The target was a eukaryotic E3 ubiquitin-protein ligase, or one domain of it.

Target sequence: METKSCCPVCSAVIGKLTGNQPEGKMKVSYNNKMTLCGYKHTEVIVIDYVFKDGTQGPQHPNPGKPYKGTCRTAYLPRNTDGEKVLSLLKQAFNQRLTFTIGTSATTGQSDKVVWNDIHHKTRTYGGPSMHGYPDPGYLKRVTEDLAAKGIK

Starting minibinder sequence: SLENMSKKELRMMLMMLRMQLMKYKDDDQAFEMFQDVKKMLKGGASKEELRHMIIAARHMLKQKQ

Predicted starting complex, target first:
Amino acid sequence: METKSCCPVCSAVIGKLTGNQPEGKMKVSYNNKMTLCGYKHTEVIVIDYVFKDGTQGPQHPNPGKPYKGTCRTAYLPRNTDGEKVLSLLKQAFNQRLTFTIGTSATTGQSDKVVWNDIHHKTRTYGGPSMHGYPDPGYLKRVTEDLAAKGIK
Amino acid sequence: SLENMSKKELRMMLMMLRMQLMKYKDDDQAFEMFQDVKKMLKGGASKEELRHMIIAARHMLKQKQ
Repeated sequence: METKSCCPVCSAVIGKLTGNQPEGKMKVSYNNKMTLCGYKHTEVIVIDYVFKDGTQGPQHPNPGKPYKGTCRTAYLPRNTDGEKVLSLLKQAFNQRLTFTIGTSATTGQSDKVVWNDIHHKTRTYGGPSMHGYPDPGYLKRVTEDLAAKGIK
Repeated sequence: SLENMSKKELRMMLMMLRMQLMKYKDDDQAFEMFQDVKKMLKGGASKEELRHMIIAARHMLKQKQ
């Protein structure tokens, strides 16, 4: 569970919001052979998140129990807006906000590294219903969602 | 290379990649892609859509190996 640090006098956020994401890696690469639906002649930013199996800590649902890791790939256009979102997602990852321990909506497995509440595009096609592209409003929406977490 | 392939060739390549994805059924994203490919092969996907899927599948498999 994330907590905010607030000034008791003015209620302003005075520290970073942090989450309960376990130890993992965020690998960024660029691909000029991929395309995203809706972005002609634009290279693709490829984000690979890697989490190994581990043991839940006191901040997780079942402390002391094992958890299963995951590998997830997400995509952004390599343009000015996409690079800005990438920098914000790096910050979110470093603040442990991108993933949590929970139950996979896809497989029903519990005690697993799963997406938290920051939307990623995991398909280069299929539109919004498939968490993919085209989705013209996505970069603005995720920027606003990150800003609400103090990530700007 | 993929630009020069026929729709039939692209579909055949995607069928082979789908079989390789089966080895990684416990991975959520690989399983999602395995199912996406099935739907795409049953439907009337365009050559462009098939090429997008092939490139994404190759990337996924490379990361798992």

All structures and binding effects were predicted computationally, and none was measured.

The first step, I55->A in helix 3 of the binder, left predicted binding essentially unchanged. Alanine rested against target M34 as isoleucine had, which suggested that this contact did not need a large, branched side chain. The starting design remained the template, the best design so far and the basis for the next replacement.

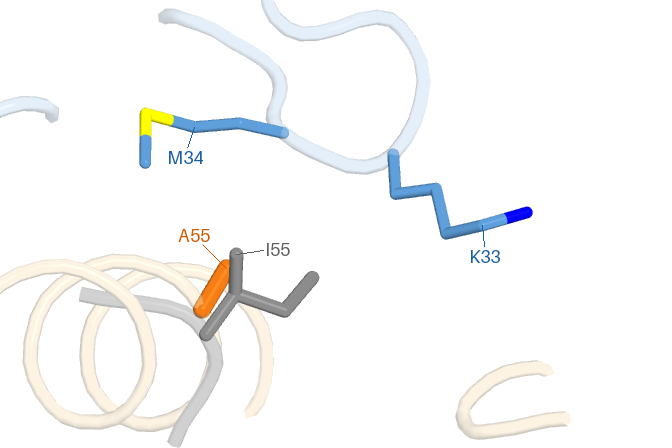
Binder I55->A, with the old side chain in gray, the new one in orange and target K33 and M34 in blue. The close-ups each come from a single predicted structure, whose polar contacts are dashed; the text follows the consensus of the predictions, so the two can differ.

With Q29->N in helix 2, the binder was predicted to bind worse. Glutamine had lain against target R72 and T73 and hydrogen-bonded to the backbone of T73 and T122. The variant could not be placed reliably and was dropped. Asparagine has the same amide on a shorter side chain, so it may have lacked the reach for those bonds.

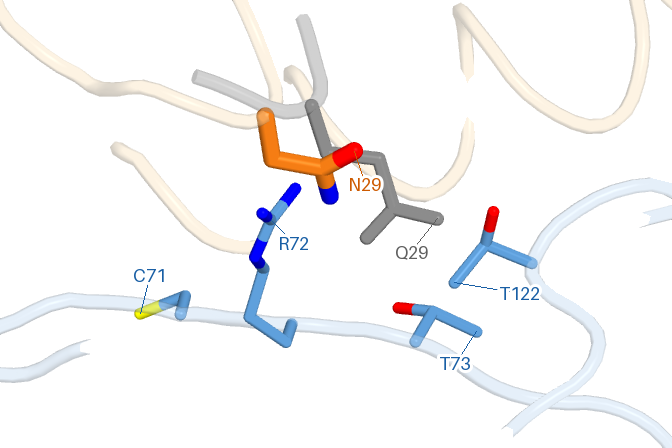
Binder Q29->N with target C71, R72, T73 and T122.

The loop replacement D27->F had a neutral predicted effect. Aspartate had only grazed target C71, and phenylalanine found no consistent partner, so the added hydrophobic surface apparently went unused. The template was kept.

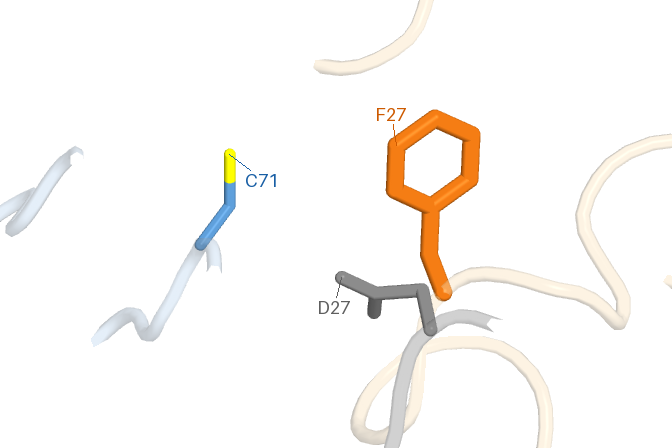
Binder D27->F beside target C71.

D36->K in helix 2 made the design less likely to bind, by the model, and was discarded. Aspartate had formed a salt bridge with target R123 and a hydrogen bond with target Y125, packing against both. No dependable binding arrangement emerged for the variant, plausibly because lysine brought a positive charge close to the arginine.

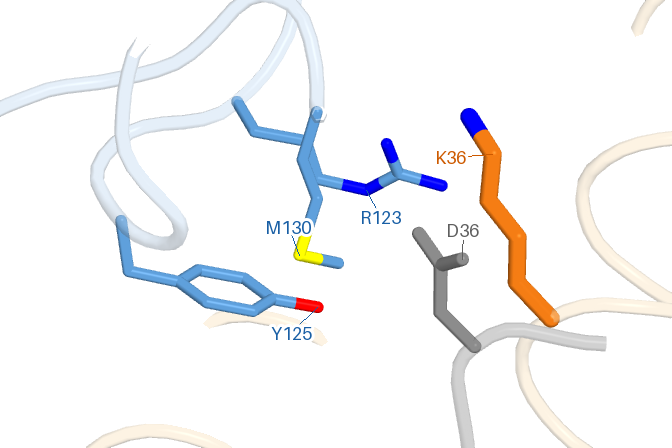
Binder D36->K with target R123, Y125 and M130.

After Q63->K in helix 3, the modelled interface improved greatly. Glutamine had hydrogen-bonded to target D48, whereas lysine formed a salt bridge with it and also hydrogen-bonded to target T73. Elsewhere, binder H52 gained hydrogen bonds to target T124, while binder D28 and E32 lost theirs to target S104 and T106. Pairing the target's carboxylate with an opposite charge was the likely source of the gain. This variant became the template.

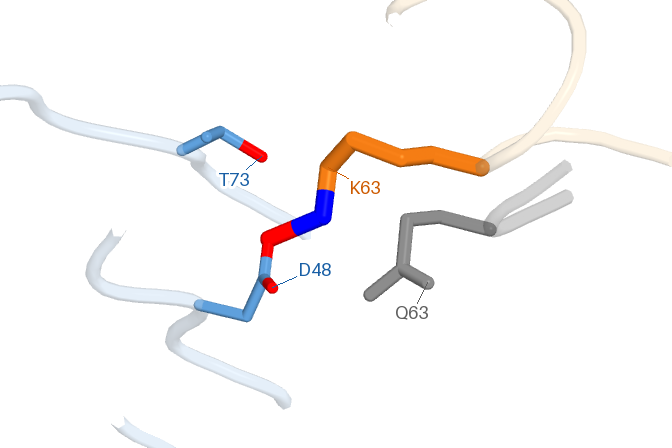
Binder Q63->K with target D48 and T73.

The predicted effect of E32->D in helix 2 was strongly negative. In this template, glutamate made only marginal contact with target T106 and R123, yet shortening it left the binder's placement uncertain. The contacts did not explain so large a loss. Glutamate was retained.

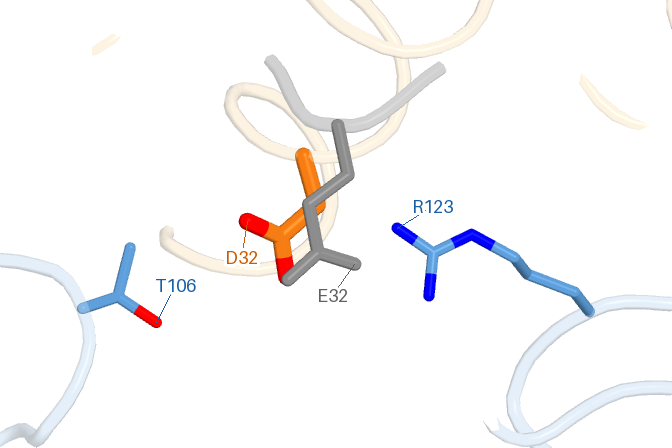
Binder E32->D with target T106 and R123.

The next step combined Q29->S + E32->L + M33->F in helix 2, and the design was predicted to bind far worse. Binder Q29 had hydrogen-bonded to the target backbone at T73 and T122, while E32 had only brushed target T106 and R123, and M33 target Y125. The variant gave no reliable complex and was set aside. Loss of the glutamine's reach would fit the earlier asparagine result, but the individual effects could not be separated.

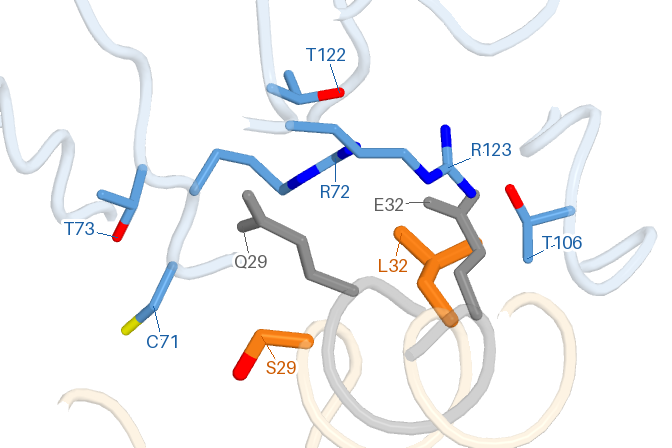
Binder Q29->S + E32->L with target R72, T73, T106, T122 and R123.

A56->Q in helix 3 made the design much more likely to bind, by the model. Alanine had simply rested on target Y125. Glutamine lay against target Y75 and hydrogen-bonded to the side chains of target Y75 and T124 and the backbone of T122 and T124. Its amide, both a donor and an acceptor, appeared well matched to this patch of hydroxyl and backbone groups. The replacement was carried forward, although binder H52 lost its hydrogen bonds to target T124 and binder D28 its salt bridge with target R72.

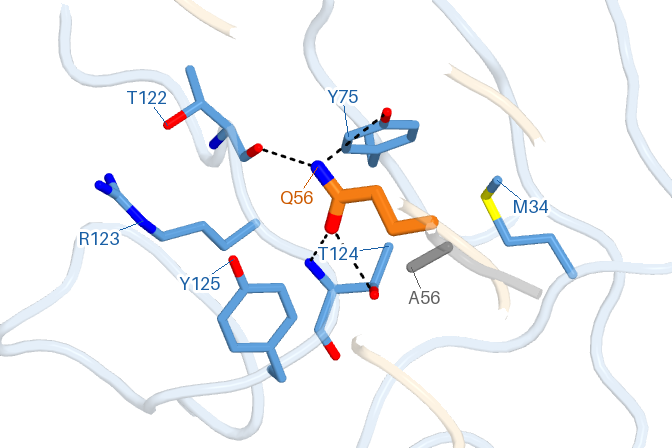
Binder A56->Q with target Y75, T122, T124 and Y125.

One turn along the same helix, H59->Y had a positive predicted effect. Histidine had packed only against target M34 in this template. Tyrosine kept that contact, extended to target V46 and D48, and hydrogen-bonded to D48. The larger ring probably covered more nonpolar surface while bringing its hydroxyl to the carboxylate. Y59 joined Q56 and K63 in the template.

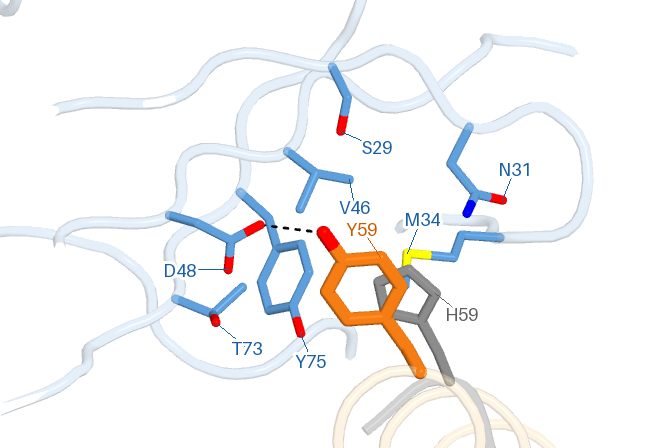
Binder H59->Y with target M34, V46, D48, T73 and Y75.

With Y59->T, the modelled interface deteriorated sharply. Threonine still touched target M34, but the packing on target V46 and D48 and the hydrogen bond to D48 disappeared from this position. A hydroxyl on a short side chain was apparently no substitute for the span of the aromatic ring, and tyrosine stayed.

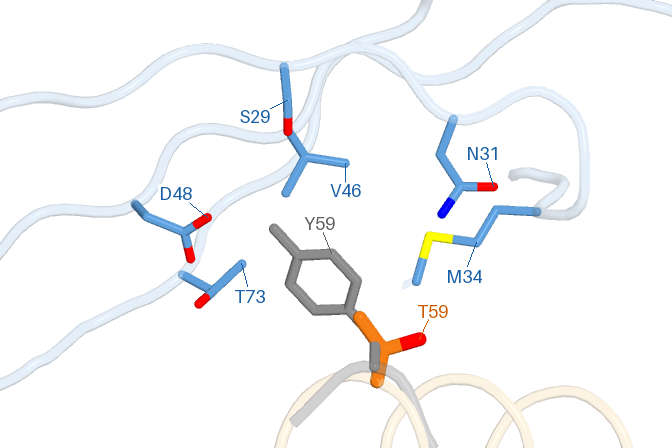
Binder Y59->T with target M34, V46 and D48.

The design carrying Q56->M was predicted to bind worse than the template. Methionine preserved the packing against target Y75 and T124 and added target M34, but gave up glutamine's hydrogen bonds to the side chain and backbone of T124. Because the two residues are similar in size, the result suggested that this site rewarded polar bonding beyond simple filling of space. The replacement was not kept.

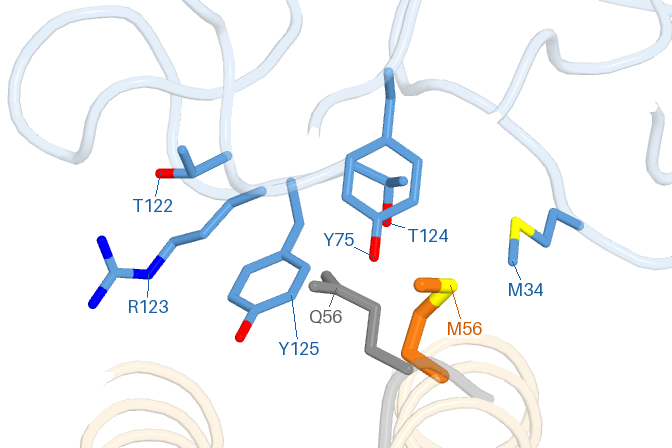
Binder Q56->M with target M34, Y75, T122 and T124.

For M40->F + H52->A + I55->G, spanning helices 2 and 3, the predicted effect was positive. Binder M40 had packed against target Y125, and phenylalanine reached both Y125 and M130, suitable partners for an aromatic ring. Binder H52 had touched target T35, C37, T124 and Y125 and hydrogen-bonded to T124; alanine contacted only T124, bonding to it through its own backbone. Position 55 stayed at the fringe of target K33 and M34. Binder M33 and D36 also gained contacts with target Y125, while binder E32 lost a salt bridge with target R72. A closer fit around Y125 may have accounted for the gain, though no single replacement could be credited. All three entered the template.

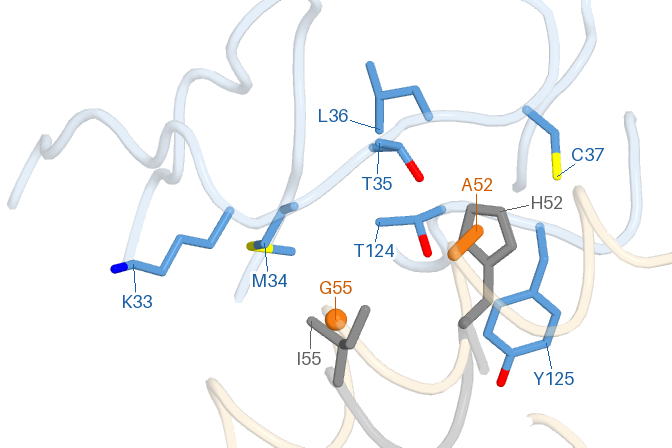
Binder H52->A + I55->G with target K33, M34, T35, C37, T124 and Y125.

D28->E in helix 2 made no appreciable difference to predicted binding. Both residues formed salt bridges with target R72 and K112, so this basic patch seemed to accept a carboxylate at either length. The template kept its aspartate.

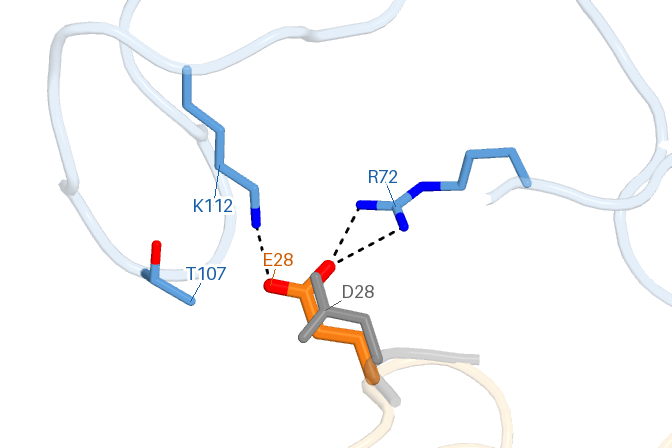
Binder D28->E with target R72, T107 and K112.

With E32->L + M33->V + M60->I, in helices 2 and 3, the design was about as likely to bind as the template, by the model. Leucine packed against target R123, which glutamate had only skimmed, while valine gave up most of methionine's contact with target Y125. At binder position 60, a faint contact with target Y75 vanished. Small gains and losses may have cancelled, and the combination was not adopted.

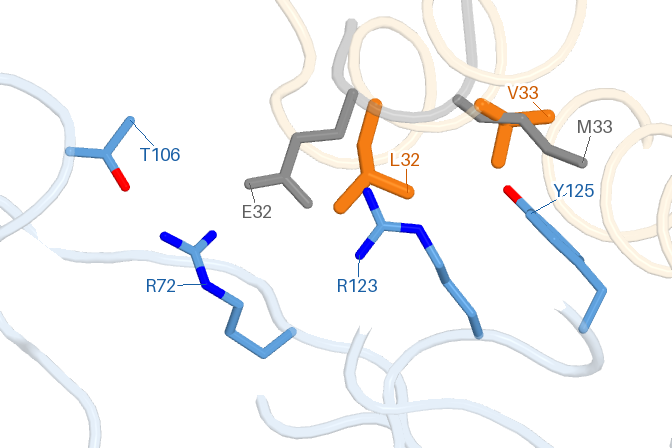
Binder E32->L + M33->V with target R72, T106, R123 and Y125.

E32->D was then repeated on the current template, where its predicted effect was neutral. Glutamate had lain at the edge of target T106 and R123, and aspartate remained loosely near R123. The contrast with the earlier large loss suggested a dependence on the surrounding design, perhaps because contacts acquired since then held the binder in place. The template was unchanged.

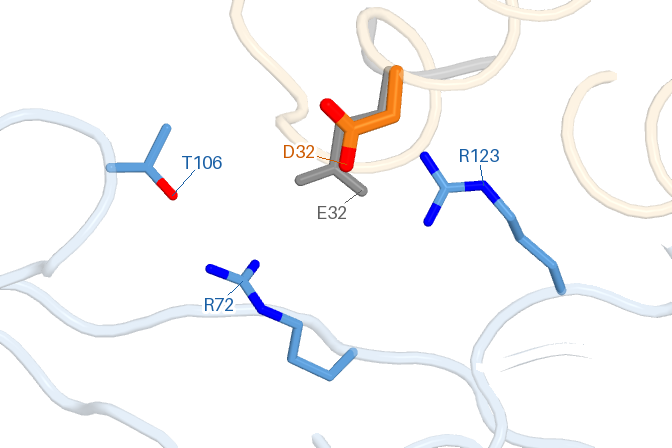
Binder E32->D with target R72, T106 and R123.

After A52->S in helix 3, the modelled interface neither improved nor deteriorated noticeably. Serine retained alanine's backbone hydrogen bond to target T124 and added bonds to that residue's side chain and to the backbone of target T35 and T124. These may only have repaid the cost of removing water from the hydroxyl. Alanine was retained.

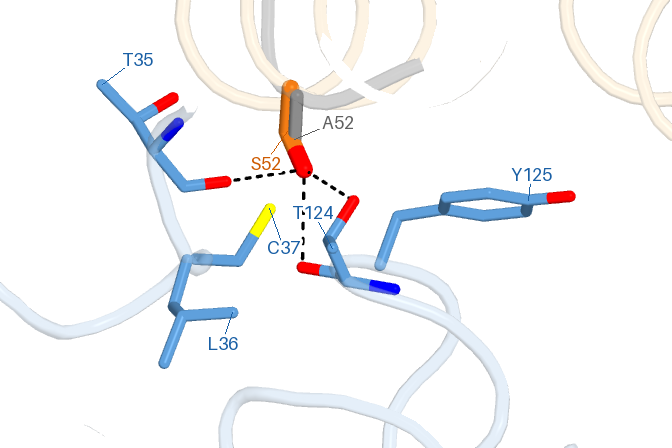
Binder A52->S with target T35, L36, C37, T124 and Y125.

The best design overall carried M40->F + H52->A + I55->G + A56->Q + H59->Y + Q63->K. It was predicted to bind far better than the starting design, and its interface was modelled with confidence.

Final sequence: SLENMSKKELRMMLMMLRMQLMKYKDDDQAFEMFQDVKKFLKGGASKEELRAMIGQARYMLKKKQ

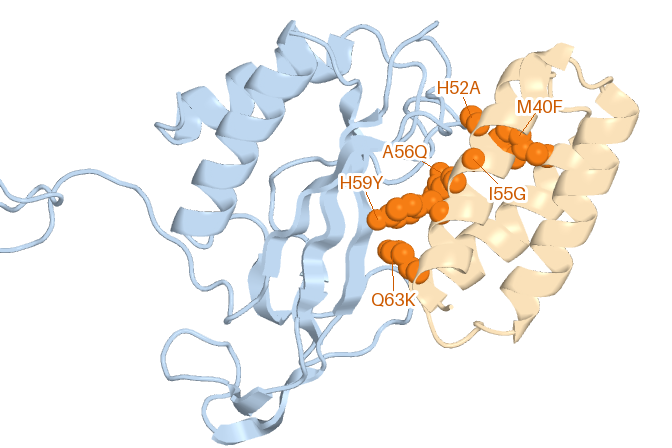
The final complex, with the target in pale blue, the binder in pale orange and side chains that differ from the start as orange spheres.

Taken together, the predictions favored a binder whose helix 3 presented a long amide at position 56 for target Y75, T122 and T124, a tyrosine at 59 for target M34, V46 and D48, and a positive charge at 63 for target D48. On helix 2, they favored a glutamine at 29 that reached the backbone of target T73 and an acid at 36 for target R123 and Y125, with either acid accepted at 28 beside target R72 and K112. Hydrophobic binder residues M33, F40 and M53 gathered around target Y125, and binder E48 contacted target C37 and G38, although F40 was tested only in combination and positions 48 and 53 were not varied. Small residues sufficed at binder positions 52 and 55. The predictions disfavored shortening binder residues 29 or 59, reversing the charge at 36 and exchanging the amide at 56 for a nonpolar side chain, while aspartate at 32 was tolerated only in the later template.